Fitting a nanobody to an acidic loop on a Xanthomonadales protein

How does a binder cover a surface where negative charges sit beside oily side chains? Acids need water or polar partners, while hydrophobic groups favor burial. The target, a cytoplasmic protein from Xanthomonadales (possibly one domain of it), mixes both in a site made mostly of loops.

Target sequence: MTQVQTRMSRTSELSFNRQALASSQIAVCVYCLKEFQPSRITEWVDEGSGGETALCPFCDIDAVAGFNGEVDSAWVADEHRKQLEYK

Starting nanobody: QVQLVESGGGLVQAGGSLRLSCAASGRTEKVKVMGWFRQAPGKEREFVAAIFLRIDITYYADSVKGRFTISRDNAKNTVYLQMNSLKPEDTAVYYCAAGPRFRFFIQLDKNAYWGQGTQVTVSS

Predicted structure:
Amino acid sequence: MTQVQTRMSRTSELSFNRQALASSQIAVCVYCLKEFQPSRITEWVDEGSGGETALCPFCDIDAVAGFNGEVDSAWVADEHRKQLEYK
Amino acid sequence: QVQLVESGGGLVQAGGSLRLSCAASGRTEKVKVMGWFRQAPGKEREFVAAIFLRIDITYYADSVKGRFTISRDNAKNTVYLQMNSLKPEDTAVYYCAAGPRFRFFIQLDKNAYWGQGTQVTVSS
């Protein structure tokens, strides 16, 4: 018996995302826009309270989100803009 | 554990220049961003400038753009703040900060390391 699951696009926020990324099909850095396998992530920020946040393996910025299925390019573009706009 | 030591503060006339230095030592391999904040009397500590050590991208508060330049010395784990065209409103204690991440650095990330501060006084 095989059941087709409803595809969920984004699996994680940009913080506290180690467990979500570990079970994601693909990771995207919303700063440098590279897509990569979550296994490429080798550095994490310890958030305390047992949570951790990924650093992008290419640019070191803590702006990595997970996805299953298709990457939500509109969401990624919007988050990219937010990372460039400081106030 | 990261230690930050600032130097270069002092008294200068308006229009003048100063160069601040911040040397980082200790376990610096997890430091991804360094920068400068300042606190004037009666005001909250505010962001001045940051540099991202992997990709050499710099970021400035609007109030200092065009006048201040942040830079670094790869060989010495040292960042600098070149302050030109100084104004009396630039008078503050300037703090070096170092942190493990980009996001929230500018909003005074609680996981950042801080130097002791160096006084900059700009007289009219």
């Amino acid at each position: 018996m095989t059941q087709v699951q409803t595809r969920m696009s984004r699996t994680s926020e940009l913080s506290f995302n180690r467990q979500a990324l570990a079970s994601s099909q693909i990771a995207v850095c919303v700063y440098c826009l590279k897509e990569f396998q979550p296994s490429r992530i080798t550095e994490w920020v310890d958030e305390g309270s047992g949570g951790e946040t990924a650093l992008c393996p290419f640019c070191d910025i803590d702006a990595v989100a997970g996805f299953n299925g298709e990457v939500d390019s509109a969401w990624v573009a919007d988050e990219h803009r937010k990372q460039l706009e400081y106030k | 554990q990261v230690q930050l030591v600032e130097s270069g503060g002092g008294l200068v006339q308006a229009g003048g220049s100063l160069r601040l230095s911040c040397a980082a030592s200790g376990r610096t391999e997890k430091v991804k961003v360094m920068g400068w904040f300042r606190q004037a009397p009666g005001k909250e500590r505010e962001f001045v400038a940051a540099i991202f050590l992997r990709i050499d991208i710099t970021y400035y508060a609007d109030s200092v753009k065009g006048r201040f330049t942040i830079s670094r010395d790869n060989a010495k784990n040292t960042v600098y703040l070149q302050m030109n065209s100084l104004k009396p409103e630039d008078t503050a204690v300037y703090y070096c900060a170092a942190g493990p991440r980009f996001r929230f650095f500018i909003q005074l990330d609680k996981n950042a390391y801080w130097g002791q501060g160096t006084q900059v006084t700009v007289s009219s």

All structures and binding outcomes here come from computational prediction, not measurement. Residues are numbered sequentially along each chain, without an antibody numbering scheme.

In the starting model, the binder's K32 in CDR1 forms salt bridges with target E43 and D60. In CDR2, R54 also pairs with target D60, while I55, I57 and Y59 rest against target C59, Y31 and Y86, respectively. In CDR3, R101 pairs with target E47 and D62, F102 lies on target I61, R103 hydrogen-bonds to target S15, and I106 meets target Y86. Each mutant is made from and compared with the baseline, the best design so far.

Problem: What does R103Y do in CDR3?

Solution: It is predicted to be severely damaging. R103 lies against target L14 and D62, hydrogen-bonds to S15 and makes a backbone hydrogen bond to D62. With tyrosine, the binder cannot be placed reliably, perhaps because a rigid, neutral ring cannot replace a flexible cation.

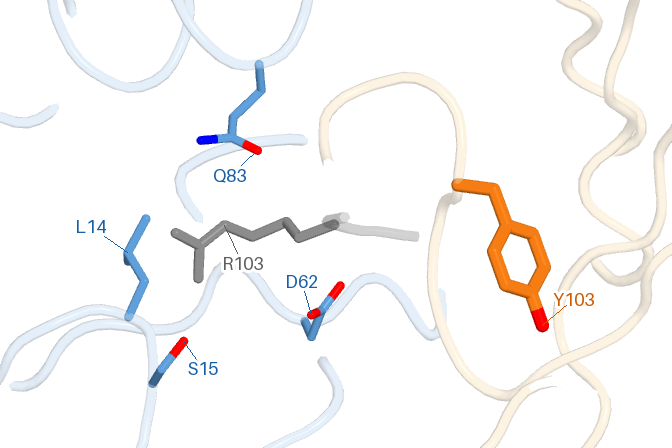
R103Y is overlaid on the earlier pose near target L14, S15 and D62, with the old side chain gray, the new one orange and target residues blue. Throughout, dashed lines are the polar contacts of just the one model drawn; the text follows the consensus of the predictions, so the two can differ.

Problem: How does F102R, which adds a positive charge to CDR3, fare?

Solution: This mutant is expected to be a weaker binder and is dropped. Arginine keeps the contact with target I61 and hydrogen-bonds to Q83, but lacks phenylalanine's backbone bond to target D62. Binder R103 gains a salt bridge with target D62, while R54 leaves target C59. The losses may outweigh the gains.

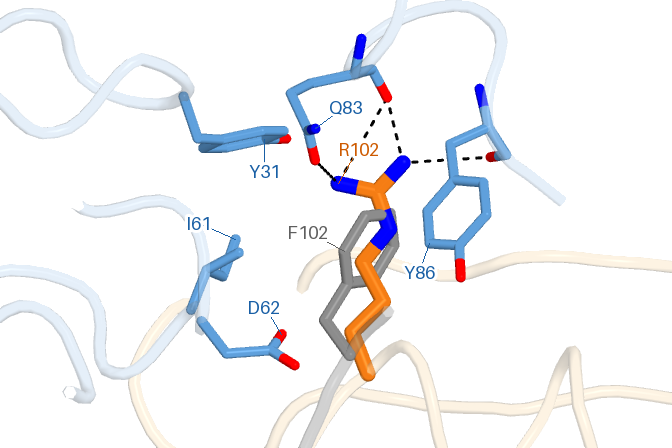
F102R is shown with target I61, D62, Q83 and Y86.

Problem: What follows from combining Y59G in CDR2 with R103W and N111P in CDR3?

Solution: A much weaker binder is expected. Before the changes, Y59 rests on target Y86, R103 engages target S15 and D62, and N111 grazes target D46. Afterward, no dependable arrangement emerges. Another ring at 103 is a plausible cause, though glycine and proline could also disturb the backbone.

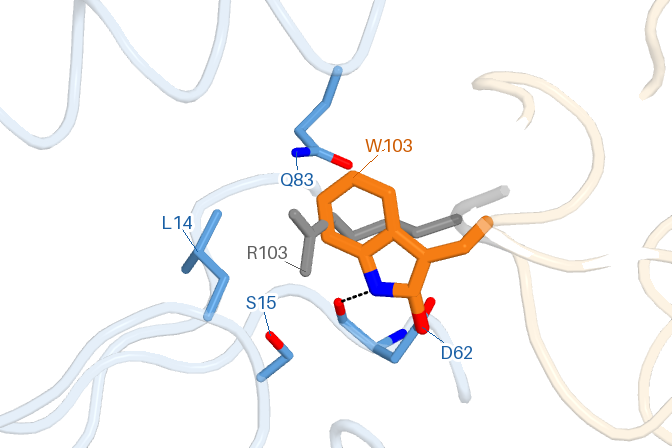
R103W is shown near target L14, S15, D62 and Q83.

Problem: Does F52I, trading a CDR2 ring for a branched chain, matter?

Solution: It is predicted to be advantageous, and the mutant becomes the baseline. F52 has no consistent partner, whereas isoleucine settles against target I61. The smaller side chain may fit this hydrophobic spot better. The improvement comes even though binder Y59 loses its packing against target Y86.

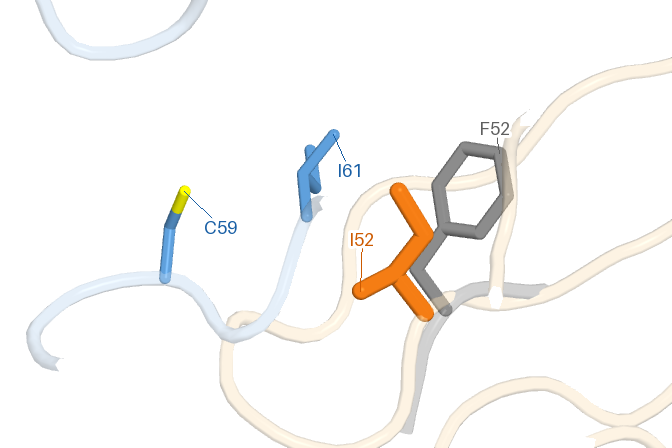
F52I is shown beside target C59 and I61.

Problem: What happens with R103T, a short polar residue in CDR3?

Solution: The change is predicted to be highly damaging. Threonine still touches target D62 but gives up the backbone bond to it, along with the contacts to L14 and S15. Binder F102 also loses its backbone bond to target D62, and closer packing of I57 on target Y31 does not compensate. Arginine may hold this whole stretch in place.

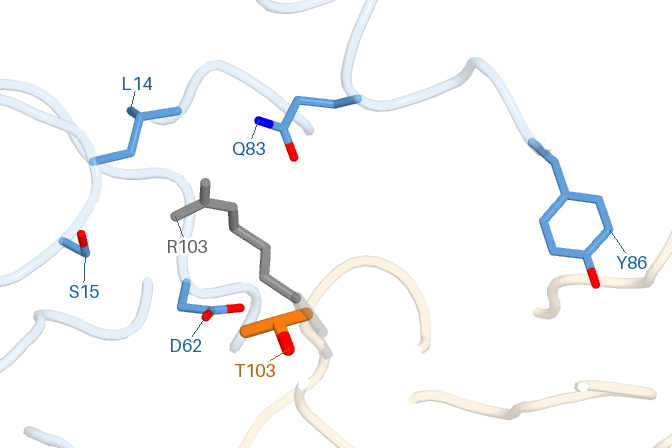
R103T is shown with target L14, S15 and D62.

Problem: How do R54K and I57L in CDR2 behave together with F102R in CDR3?

Solution: The mutant is expected to be a stronger binder, and all three changes join the baseline. Lysine still lies along target F58, C59 and D60 and bonds to the P57 backbone, though without arginine's D60 salt bridge or F58 hydrogen bond. Leucine sits against target Y31, which isoleucine only brushes.

R102 gives up the backbone bond to target D62, but contacts I61 and Y86, with a hydrogen bond to Q83 and a backbone bond to Y86. Binder Y59 trades a hydrogen bond with target Y31 for packing on Y86, and R103 leaves target L14. Since F102R alone is predicted to harm the starting design, its effect may depend on its neighbors. No single change can take the credit.

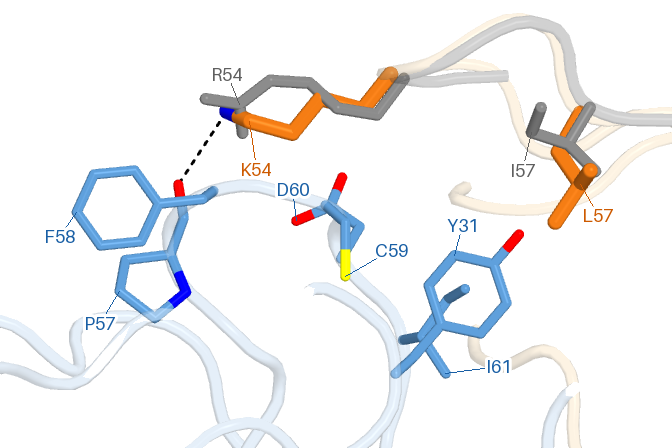
R54K and I57L are shown with target Y31 and the stretch from P57 to I61.

Problem: What is the effect of N111Y, late in CDR3?

Solution: It is predicted to be very damaging. N111 has no lasting contact with the target, yet the mutant finds no convincing binding position. The contacts do not explain this; a bulky ring might alter the loop's shape.

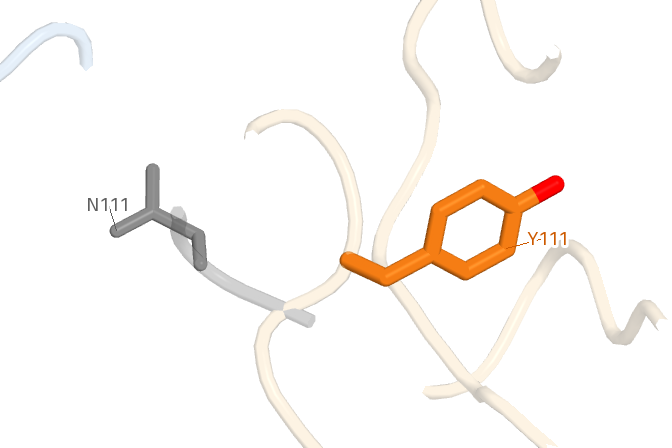
N111Y is overlaid on the earlier pose, with no target residue close enough to draw.

Problem: Where do D56G in CDR2 and F104G and F105Y in CDR3 lead?

Solution: They give what is expected to be a far weaker binder. Position 56 stays off the target, 104 still skims target Y86, and 105 goes from grazing Y86 to resting on K87. Contacts even appear elsewhere, including a salt bridge from binder K54 to target D60, so they do not account for the result. The glycines may make the loops too flexible.

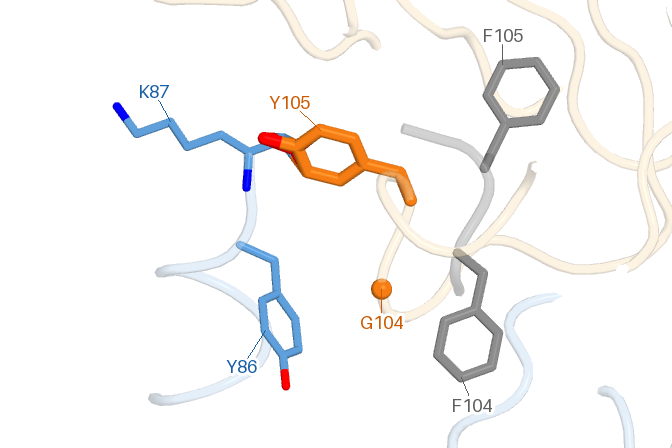
F105Y and F104G are shown near target Y86 and K87.

Problem: How does CDR3 respond to I106T?

Solution: The change is predicted to be strongly damaging. Isoleucine leans on the ring of target Y86, and the smaller, more polar threonine loses that contact. Binder Y59 also leaves Y86, and R101 loses its packing and salt bridge with target D62. This suggests that I106 helps position other parts of the interface.

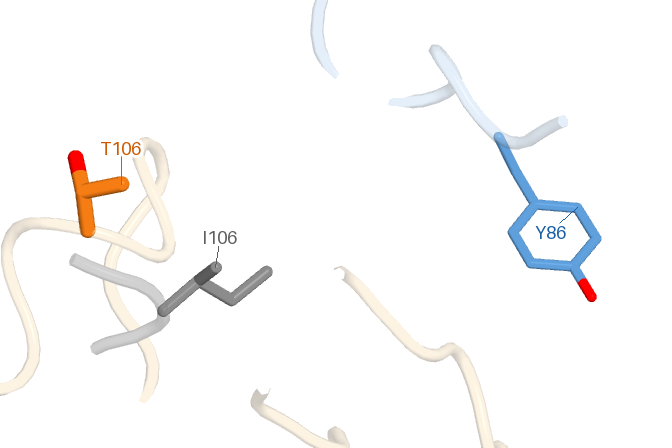
I106T is shown beside target Y86.

Problem: What does a proline do in CDR3, as L108P?

Solution: It is predicted to be tolerated, with no clear gain, so the baseline keeps leucine. Neither residue engages the target consistently. Binder P100 and F105 gain packing on target V45 and Y86, respectively, while R102 loses its backbone bond to Y86. These shifts may cancel.

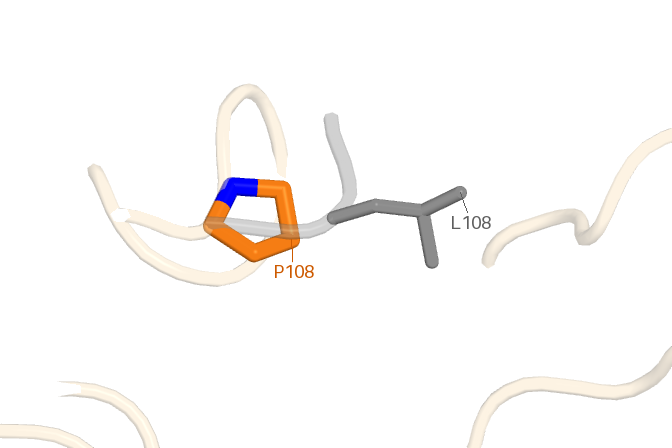
L108P is shown with no target residue near enough to draw.

Problem: Does Y59I in CDR2 make a difference?

Solution: The mutant is expected to bind about as well as the baseline, which stays. Isoleucine loses tyrosine's contact with target Y86, while binder F104 gains a backbone hydrogen bond to that residue. The ring at 59 appears dispensable here.

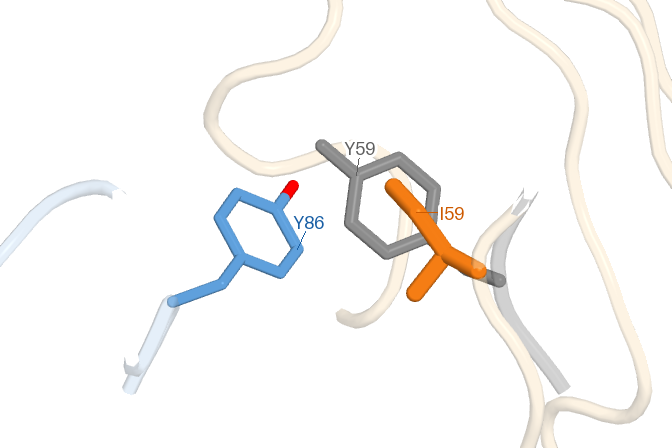
Y59I is shown with target Y86.

Problem: What comes of K30S in CDR1 with F105Y and Q107D in CDR3?

Solution: A far weaker binder is expected. Position 30 loses faint contacts with target E43 and W44, and 107 loses one with target K87. Y105 lies against target Y86 and K87, but Y86 loses its packing with binder Y59 and its backbone bond with R102. Making the binder more negative may suit this acidic site poorly, though no change is isolated.

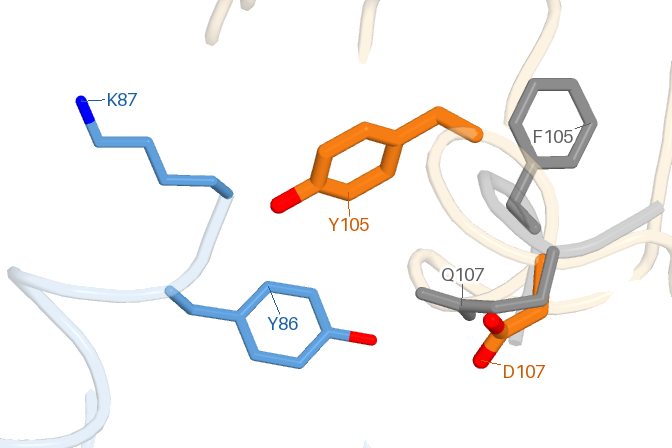
F105Y and Q107D are shown near target Y86 and K87.

Problem: How does F105L, one hydrophobic CDR3 residue for another, turn out?

Solution: It is predicted to be severely damaging. F105 only brushes target Y86, yet leucine leaves the binding geometry uncertain. So light a contact hardly explains the loss, and the ring may instead support the binder's own loop.

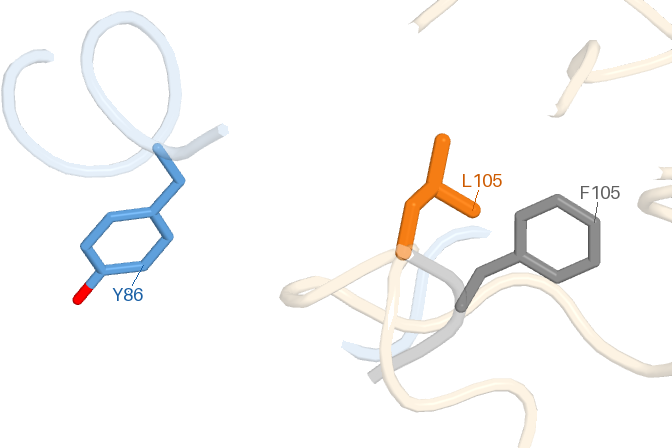
F105L is shown beside target Y86.

Problem: What if K30S in CDR1 accompanies F105Y and N111Y in CDR3?

Solution: This mutant is expected to be much weaker as a binder. S30 and Y111 stay clear of the target, while Y105 closes on target Y86 and R103 regains target L14. However, R102 loses its hydrogen bonds to target Q83 and Y86, and K54 leaves target F58. N111Y, predicted to be damaging alone, could be sufficient cause.

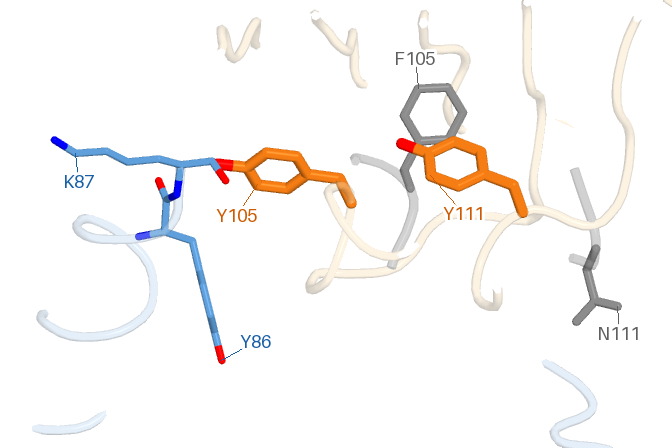
F105Y and N111Y are shown with target Y86 and K87.

Problem: How do I52Y and Y59F in CDR2 combine with F104Y in CDR3?

Solution: Together they are predicted to be highly damaging. Y52 presses on target I61, which I52 only grazes in this baseline. F59 and Y104 move off target Y86, making slight contacts elsewhere. Binder R102 also loses Y86, and K54 loses target C59. A ring at 52 might displace its neighbors, consistent with F52I, but the other changes could contribute.

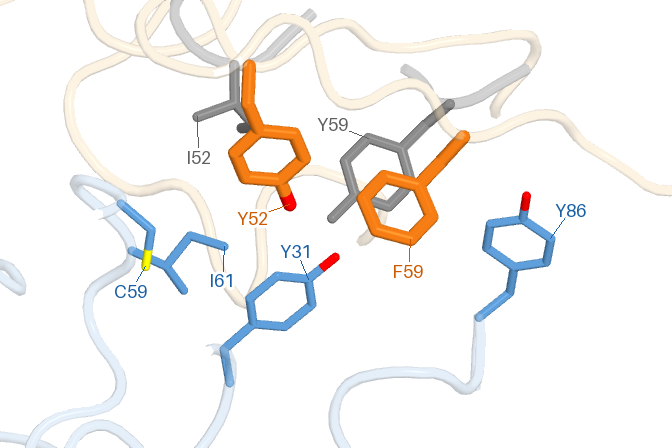
I52Y and Y59F are shown among target Y31, C59, I61 and Y86.

Problem: What results from I55M in CDR2?

Solution: The mutant is expected to be a much weaker binder. Both side chains rest on target C59, so the contacts offer no explanation. Branched isoleucine may hold a shape that flexible methionine does not.

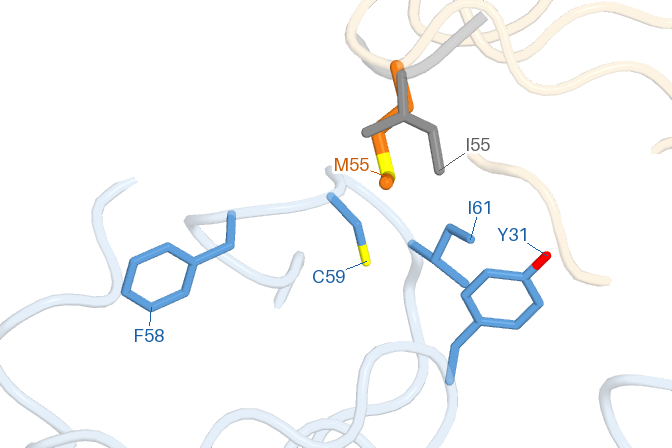
I55M is shown near target Y31, F58, C59 and I61.

Problem: What do I52N and L57F in CDR2 do alongside R103H in CDR3?

Solution: They are predicted to be very damaging, and no trustworthy complex emerges. In the baseline, I52 skims target C59 and I61, L57 meets target Y31, and R103 bonds to target S15 and forms a salt bridge with D62. Histidine is shorter and mostly neutral, making it a likely contributor, although polarity at 52 and bulk at 57 may also matter.

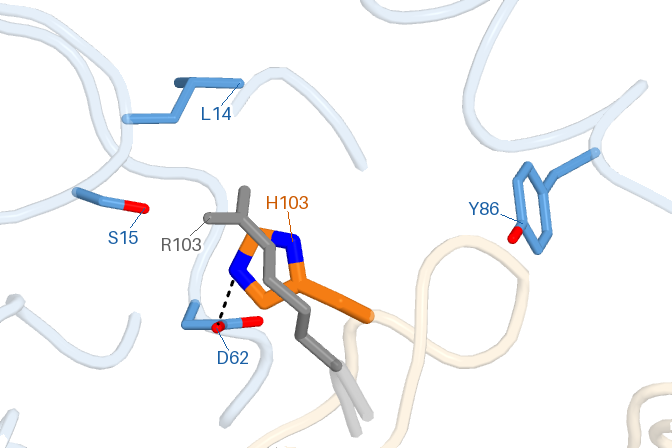
R103H is shown with target L14, S15, D62 and Y86.

The best design overall carries F52I, R54K, I57L and F102R. It is expected to be a much stronger binder than the start, with moderate confidence in its modelled interface.

Final sequence: QVQLVESGGGLVQAGGSLRLSCAASGRTEKVKVMGWFRQAPGKEREFVAAIILKIDLTYYADSVKGRFTISRDNAKNTVYLQMNSLKPEDTAVYYCAAGPRRRFFIQLDKNAYWGQGTQVTVSS

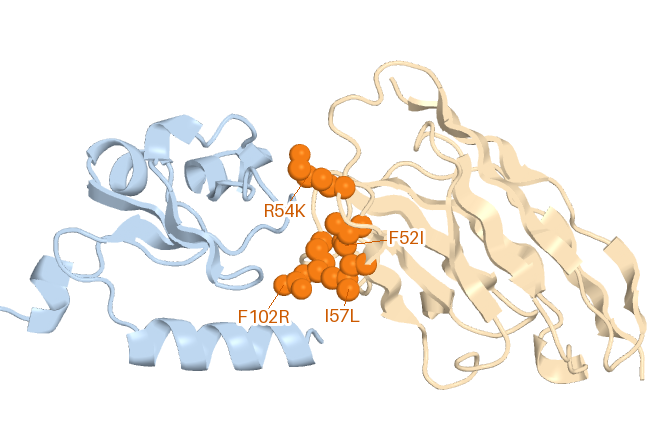
The final complex is shown with the target pale blue, the binder pale orange and the side chains that differ from the start as orange spheres.

The predictions favor long, positive side chains facing this target's acids. Binder K32 pairs with target E43 and D60, R101 with target E47 and D62, and R103 with target D62 while also bonding to S15. The evidence is strongest for R103, since every mutant replacing it fares far worse; the roles of K32 and R101 rest on modelled contacts alone. K54 along the target's P57 to D60 stretch and R102 at target Q83 and Y86 are favored as a set with L57, in a design already carrying I52.

Around these charges, the predictions favor branched hydrophobic residues: I52 near target I61, I55 on target C59, L57 on target Y31 and I106 on target Y86. Binder positions 59 and 108 allow some freedom. The changes to avoid are replacing R103, putting threonine at 106 or methionine at 55, and disturbing F105 or N111, which appear to matter despite having little contact with the target.